# Sequence changes in a helical minibinder against an RNA-dependent RNA polymerase

The target was an RNA-dependent RNA polymerase, of which the sequence shown may be a single domain. Both the structures and the outcomes below are computational: they are predictions taken from a model's scoring of the interface, and no binding was measured.

Target sequence: MIDVREFLSTYTEVHSFIMGIYAGLTEWRGIDSQILSNPDVQAELHYCYGGYILGTLLRWGIILMMGYKFFG

Starting design: SKEAEYKFVLADIEILLLVARALLKVLKKKEKEAEEKGESEEKKEKIKRLIGKAEKIIEGLEEYKKKAKENIKAVAEALEEIQIGIIAIIIA

This is the structural model for those sequences.
Amino acid sequence: MIDVREFLSTYTEVHSFIMGIYAGLTEWRGIDSQILSNPDVQAELHYCYGGYILGTLLRWGIILMMGYKFFG
Amino acid sequence: SKEAEYKFVLADIEILLLVARALLKVLKKKEKEAEEKGESEEKKEKIKRLIGKAEKIIEGLEEYKKKAKENIKAVAEALEEIQIGIIAIIIA
């Protein structure tokens, strides 16, 4: 069951985390300065950082799985 | 900030090192298997070439890790080329 007060207090954290995941999935030259300028990202930077690692690992996981199946 | 950018670039380098080292381990296993099965000289030479490329990529990533704080943007741009190189090895 989701605590409404806890959910409301984590909205900024969730937004920052999701922005990080998006950046990790899509960016090849490090994180875009526009994403870093987002107020929620700036407020909860460590969540963005965690999301970025997750997104980047997902991106390379997908690339490696496609490579394995195609050439494996 | 530049400190934040540096931290994200370091994360990229560490993940690419992880990927490149895993790829190198797979390539060395394939080289050993090719030698045991008596594969053609052409195939064995190709695998050796790919191993060399993976080793150069790892060496380059380690150098960029040392230089990242001084030249964050230049290192970040170089990471794109390294990622293309890794994909080229995987496709080959």

The 92-residue binder met the target through its helices 1 and 3. On helix 1, Phe8 sat in a pocket formed by target residues Ile31, Leu36, Leu45, Cys48, Tyr49 and Tyr52. Asp12 hydrogen-bonded to target Tyr52, and Ile15 lay against target Ile53, Thr56 and Leu57. On helix 3, Glu80 formed a salt bridge with target Arg29, Gln83 hydrogen-bonded to target Arg59 and the backbone of target Trp28, and Ile86, Ile87 and Ile90 covered a largely nonpolar surface around target Trp60. Each round changed the template, meaning the best design so far.

## 1. K7L + E14L + I91S

Round 1 combined K7L and E14L on helix 1 with I91S on helix 3, and the modelled interface improved. Lys7 had rested on target Tyr49; Leu7 kept that contact and added a hydrogen bond from its own backbone to the same tyrosine. Residue 14 touched nothing on the target before or after, while Ser91 gave up the contact Ile91 had made with target Phe71. A nonpolar side chain probably suits the tyrosine ring better than a charged one, though the three mutations were not separated. All three entered the template.

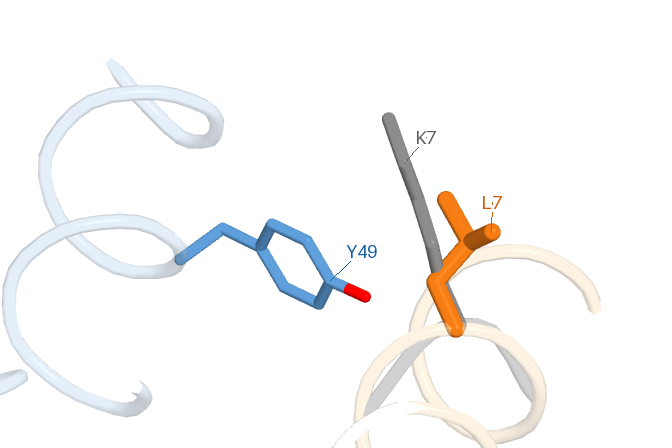
Close-up of K7L beside target Tyr49, with the old side chain in gray, the new one in orange and the target residue in blue. Throughout, dashed lines are the polar contacts of just the one model drawn; a bond that most other predictions lack is treated as absent in the text.

## 2. A11F + L16G

The second round placed A11F and L16G on helix 1, and predicted affinity decreased sharply. In the template, Ala11 lay against target Tyr49 and Leu16 against target Trp60. The variant's placement was too uncertain for its new contacts to be read. Plausibly, phenylalanine was too bulky for the space alanine had filled, and glycine, with no side chain, left Trp60 less covered; the share of each is unknown. The template was unchanged.

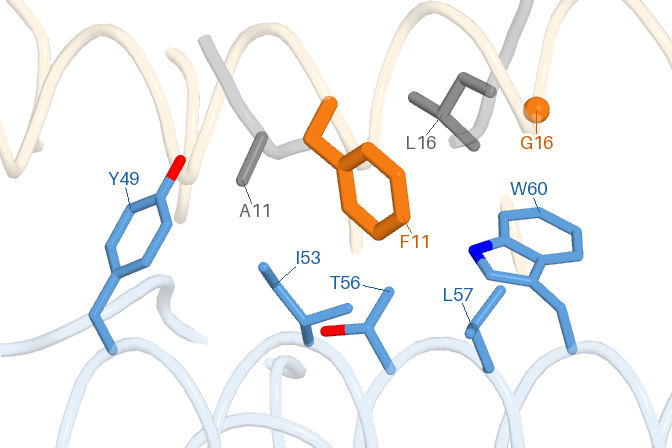
Close-up of A11F and L16G, with target residues Tyr49, Ile53, Thr56, Leu57 and Trp60.

## 3. D12S + A76E

D12S on helix 1 was paired with A76E on helix 3, and the model expected the pair to hurt binding badly. Asp12 had hydrogen-bonded to target Tyr52 and lain against it, whereas Ala76 only grazed target Trp28 and Arg29. No reliable placement was obtained for the variant, so its contacts cannot explain the loss. One possibility is that the shorter, uncharged serine was a poor substitute for aspartate. The template stood.

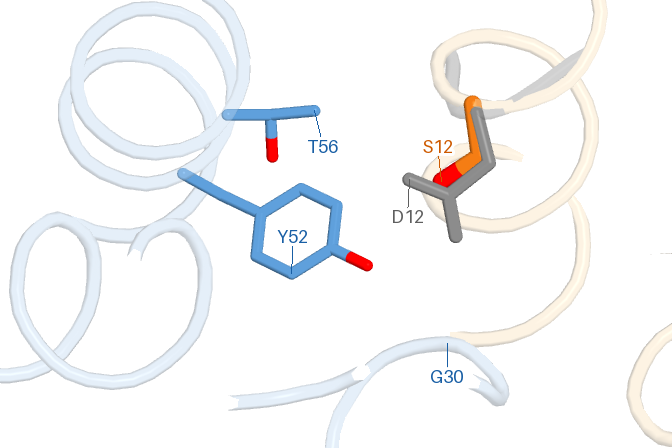
Close-up of D12S, the variant laid onto the earlier design's pose, with target residues Gly30, Tyr52 and Thr56.

## 4. L7A + F8Y

Two neighbours on helix 1 changed together in L7A and F8Y, and the predicted effect was strongly negative. Ala7 retained both the backbone hydrogen bond and the contact with target Tyr49, though with a smaller side chain. Tyr8 kept only target Tyr49 and Tyr52, losing Ile31, Leu36, Leu45 and Cys48. The added hydroxyl was probably unwelcome in a mostly nonpolar pocket, but the smaller residue 7 may have contributed. Neither mutation was carried forward.

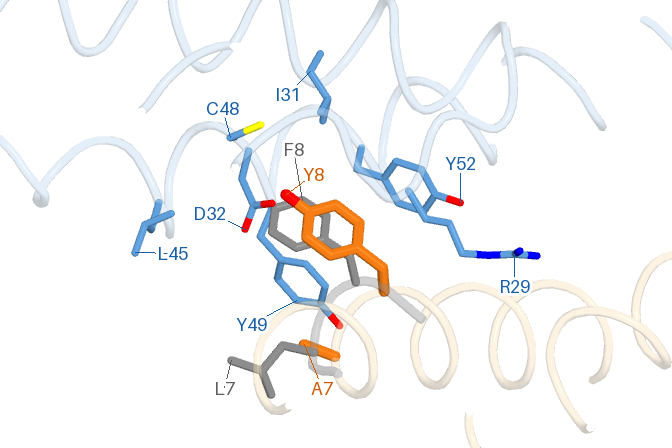
Close-up of F8Y and L7A, with target residues Arg29, Ile31, Asp32, Leu45, Cys48, Tyr49 and Tyr52.

## 5. I15H + I86V

I15H on helix 1 and I86V on helix 3 gave a design far inferior by the score. His15 still touched target Ile53, Thr56 and Leu57, and its side chain gained a hydrogen bond to the backbone of Ile53. Val86 still met target Trp60. The binder as a whole shifted, however. A polar ring in place of isoleucine may have fitted this greasy patch poorly, a cost the extra hydrogen bond did not repay. The template was retained.

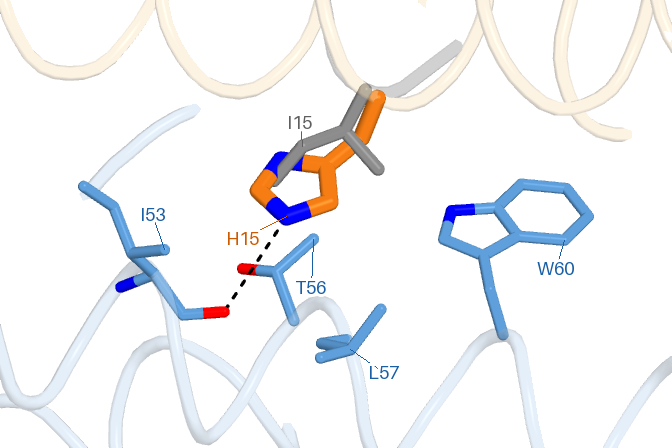
Close-up of I15H, with target residues Ile53, Thr56, Leu57 and Trp60.

## 6. F8I + D12Q

With F8I and D12Q together on helix 1, the modelled interface deteriorated greatly. Ile8 kept target Ile31, Tyr49 and Tyr52 and met Gly30, but lost Leu36, Leu45 and Cys48. Gln12 exchanged the interaction with target Tyr52 for a side-chain hydrogen bond to the backbone of Trp28, and Ala11 gained a contact with Ile53. Isoleucine, smaller than phenylalanine and not aromatic, probably filled the pocket less well, although the change at residue 12 clouds the comparison. The template did not change.

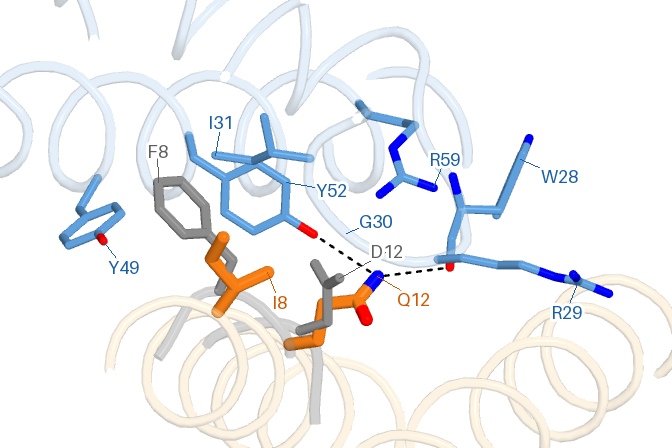
Close-up of F8I and D12Q, with target residues Trp28, Arg29, Gly30, Ile31, Tyr49, Tyr52 and Arg59.

## 7. F8L + D12S + Q83N

This round joined F8L and D12S on helix 1 to Q83N on helix 3, and predicted affinity again fell by a wide margin. The three template residues had supplied the pocket contacts, the hydrogen bond to target Tyr52, and the hydrogen bonds to target Arg59 and the Trp28 backbone. The variant could not be placed with confidence, so what replaced these is unknown. All three new side chains were smaller, which may have weakened the fit. The template was kept.

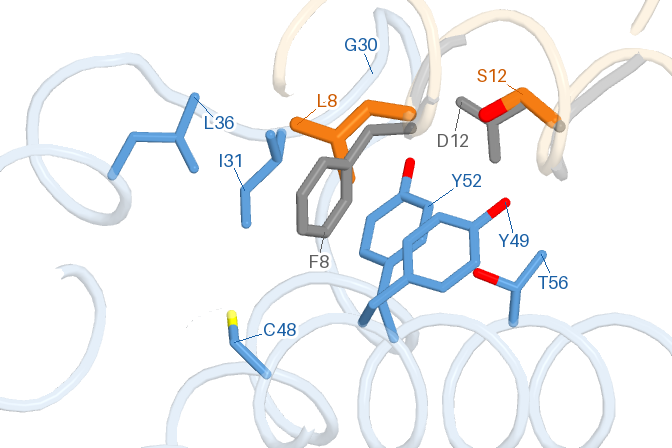
Close-up of F8L and D12S, the variant laid onto the earlier design's pose, with target residues Gly30, Ile31, Leu36, Cys48, Tyr49, Tyr52 and Thr56.

## 8. L23V + I72P

L23V on helix 1 and I72P on helix 3 were expected to help, and the new design was superior to the template. Leu23 had made no steady contact; Val23 rested on target Phe70. Nearby, Val26 gained target Phe71, and the side chain of Lys30 hydrogen-bonded to the backbone of Phe70. Residue 72 touched nothing in either design, so the contacts do not show what proline contributed. The gain may reflect the better-covered end of the target, and both mutations joined the template.

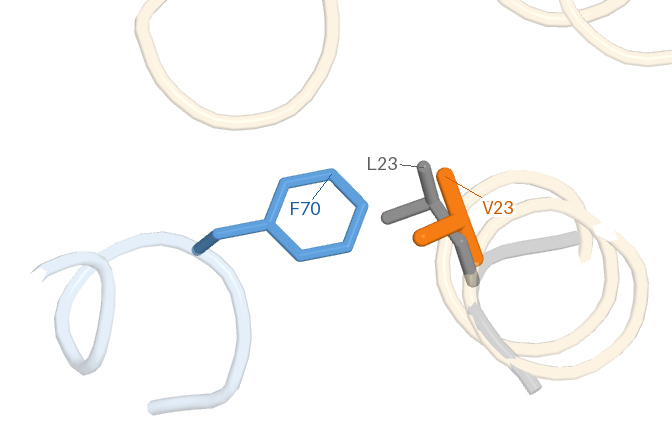
Close-up of L23V beside target Phe70.

## 9. F8G + V23A

F8G and V23A, both on helix 1, made the predicted interface much worse. Gly8 left only a faint contact with target Tyr49 and Tyr52, so the pocket was essentially vacated. Ala23 still touched target Phe70, Ile15 lost Ile53, and Ala76 gained Arg29. Removing the whole phenylalanine side chain is the likelier main cause, though V23A was not tested separately. The template remained in place.

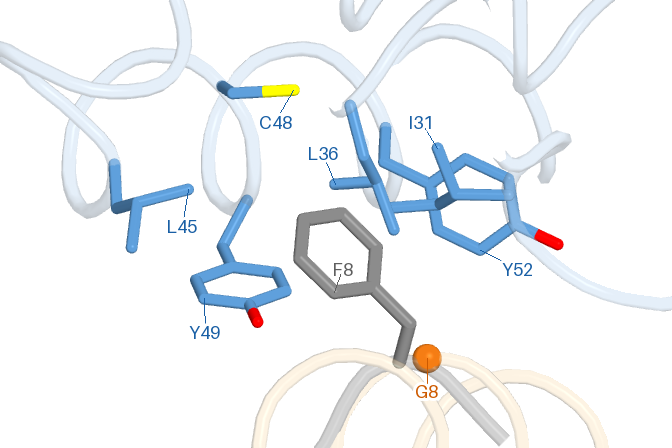
Close-up of F8G, with target residues Ile31, Leu36, Leu45, Cys48, Tyr49 and Tyr52.

## 10. E5D + F8L

Helix 1 then received E5D and F8L, and the predicted effect was negative and large. Glu5 had only brushed target Leu36, and Asp5 made no steady contact. Leu8 reached target Ile31, Tyr49 and Tyr52 but not Leu36, Leu45 or Cys48. Leu7 also lost its backbone hydrogen bond to Tyr49, and Ala11 its contact there. Because residue 5 had contributed so little, the smaller, non-aromatic residue 8 was the probable source of the damage. The mutations were dropped.

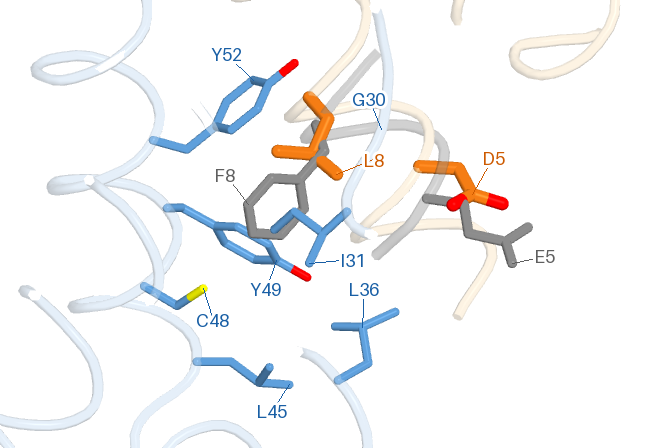
Close-up of F8L and E5D, with target residues Gly30, Ile31, Leu36, Leu45, Cys48, Tyr49 and Tyr52.

## 11. D12Q + V23L + A76R

D12Q and V23L on helix 1, with A76R on helix 3, left the design far inferior to the template. Gln12 hydrogen-bonded through its side chain to the backbones of target Trp28 and Gly30 instead of engaging Tyr52. Leu23 lost target Phe70, and Val26 lost Phe71. Arg76 hydrogen-bonded to the backbone of target Arg29 and lay against it, placing two positive charges close together, which may have been unfavourable. The three effects cannot be separated, and the template persisted.

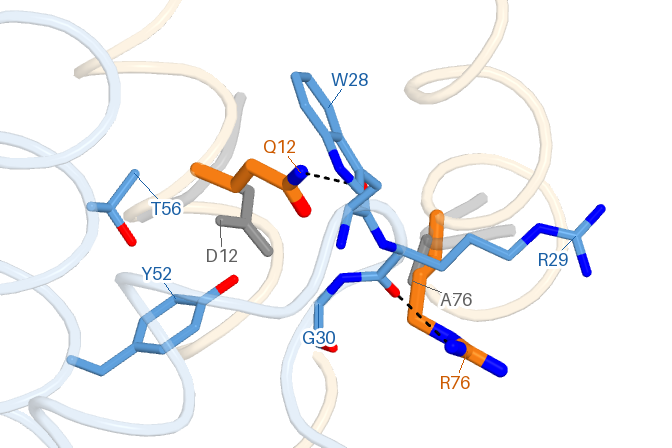
Close-up of D12Q and A76R, with target residues Trp28, Arg29, Gly30, Tyr52 and Thr56.

## 12. F8L + E80N

F8L on helix 1 was combined with E80N on helix 3, and the model predicted a severe loss of affinity. Leu8 kept target Ile31, Leu36, Tyr49 and Tyr52 but missed Leu45 and Cys48. Asn80 still touched target Arg29 without the salt bridge, as expected for an uncharged side chain. Gln83 and Lys30 lost their hydrogen bonds to the backbones of Trp28 and Phe70; small gains by Ala4 and Ile90 did not compensate. The template was not replaced.

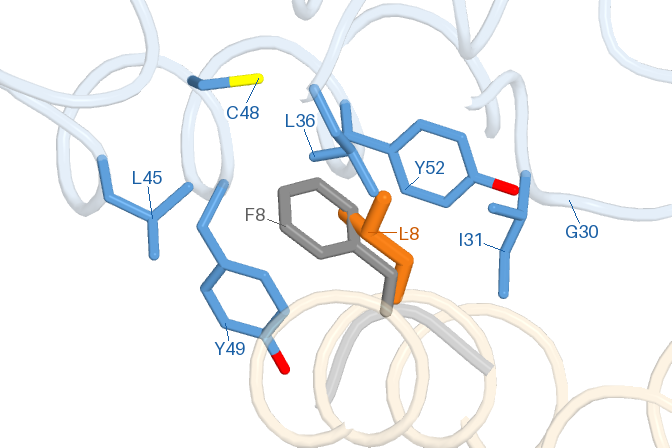
Close-up of F8L, with target residues Gly30, Ile31, Leu36, Leu45, Cys48, Tyr49 and Tyr52.

## 13. I15F + I87L

I15F on helix 1 and I87L on helix 3 yielded a design that was inferior by the score, though not drastically so. Phe15 kept target Thr56 and Leu57 and gained Trp60, but lost Ile53. Leu87 preserved all its contacts, with Trp28, Trp60 and Ile63, while Leu7 no longer lay against Tyr49. The larger aromatic ring may have been harder to accommodate than isoleucine. The template was left as it was.

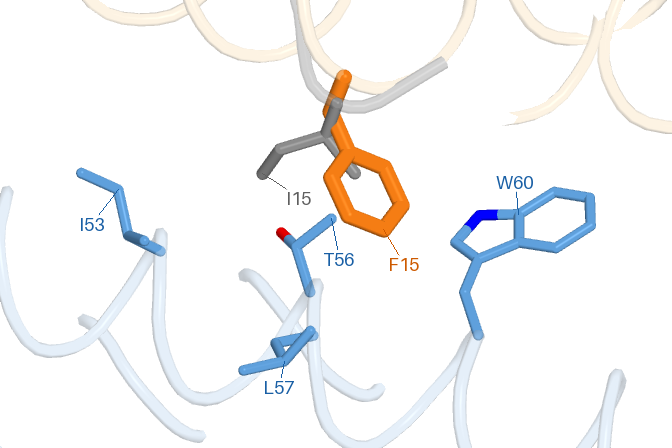
Close-up of I15F, with target residues Ile53, Thr56, Leu57 and Trp60.

## 14. L7F + V26F + E80D

L7F and V26F on helix 1 were joined by E80D on helix 3, and the modelled interface deteriorated heavily. Phe7 kept both interactions with target Tyr49, and Asp80 kept its salt bridge with Arg29. Phe26, however, lost target Phe70 and barely met Phe71, and the side-chain hydrogen bond from Lys30 to the Phe70 backbone disappeared. The bulk added at residue 26 may have disturbed this end, but the combination does not settle it. The template was unaltered.

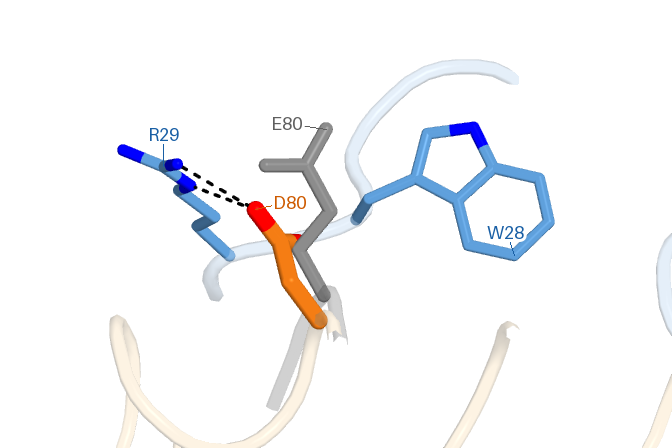
Close-up of E80D, with target residues Trp28 and Arg29.

## 15. F8V + E80D

F8V on helix 1 and E80D on helix 3 were expected to hurt, again by a large margin. Val8 met only target Arg29 and Tyr52. Asp80 held its salt bridge with Arg29 but came near target Glu27, which carries the same charge. Asp12 gained a salt bridge with Arg29 and Gln83 a hydrogen bond to Glu27, while Gln83 and Ile87 both lost Trp28. The small valine probably left much of the pocket unfilled. The template was preserved.

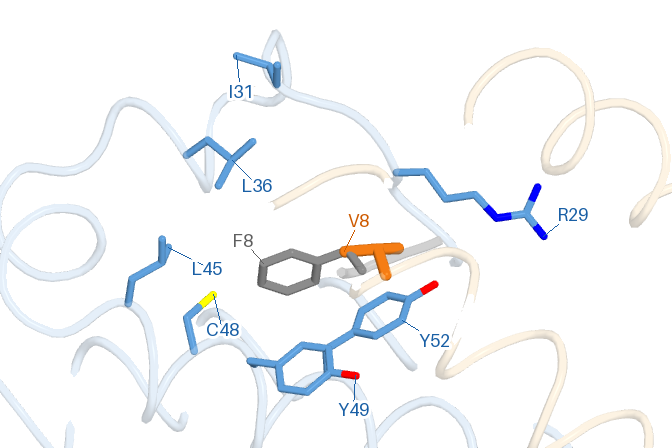
Close-up of F8V, with target residues Arg29, Ile31, Leu36, Leu45, Cys48, Tyr49 and Tyr52.

## 16. L7M + V23W

L7M and V23W, both on helix 1, increased predicted affinity. Met7 retained the backbone hydrogen bond and the contact with target Tyr49. Trp23 left target Phe70 and covered Gly67 and Tyr68 instead. Around it, Val19 gained Leu64, Val26 exchanged Phe71 for Tyr68, and Lys30 gave up its hydrogen bond to the Phe70 backbone but reached Gly72. The large aromatic surface of tryptophan probably helped, though L7M was not tested apart from it. Both mutations were adopted.

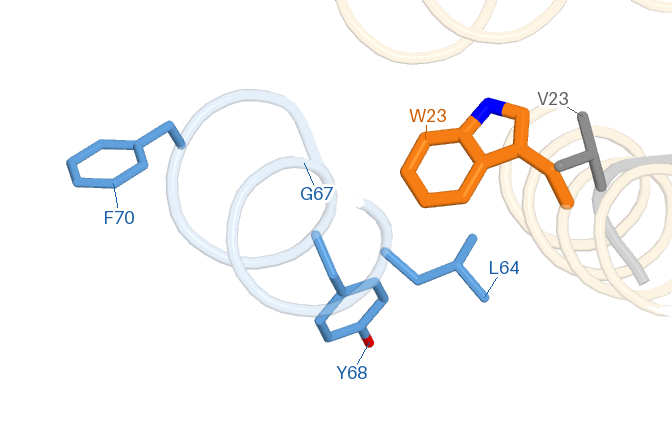
Close-up of V23W, with target residues Leu64, Gly67, Tyr68 and Phe70.

## The final design

The design from round 16 was the best overall, and its predicted binding was far better than that of the starting design. It carried K7M, E14L, L23W, I72P and I91S.

Final design: SKEAEYMFVLADILILLLVARAWLKVLKKKEKEAEEKGESEEKKEKIKRLIGKAEKIIEGLEEYKKKAKENPKAVAEALEEIQIGIIAIISA

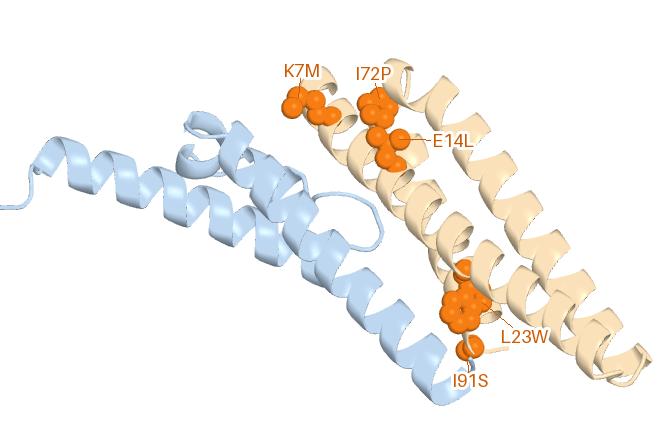
The whole final complex, with the target in pale blue, the binder in pale orange and the side chains that differ from the start as orange spheres.

## What this target wants from a binder

The predictions favor phenylalanine at position 8, in the pocket lined by target Ile31, Leu36, Leu45, Cys48, Tyr49 and Tyr52. Tyrosine, isoleucine, leucine, valine and glycine all accompanied large losses, always alongside another mutation, but the pattern was consistent. Beside it, position 7 appears to want a medium-sized nonpolar side chain against target Tyr49: leucine and methionine appeared in improved designs, alanine and phenylalanine in poorer ones.

Aspartate is favored at position 12, facing target Tyr52, since serine and glutamine each failed twice in combinations. Isoleucine is favored at position 15 over histidine or phenylalanine. Glutamate at position 80 suits target Arg29; asparagine lost the salt bridge, and aspartate kept it yet appeared only in poorer designs. Near the far end of helix 1, position 23 seems to reward a broad aromatic side chain over target Gly67 and Tyr68, with tryptophan the best seen.

The predictions advise against emptying the position 8 pocket, adding polarity there, or placing positive charge beside Arg29. Evidence on the remaining positions is thinner: Ala11, Leu16, Gln83 and Ile86 were each changed only once, in company, and are best kept until tested alone.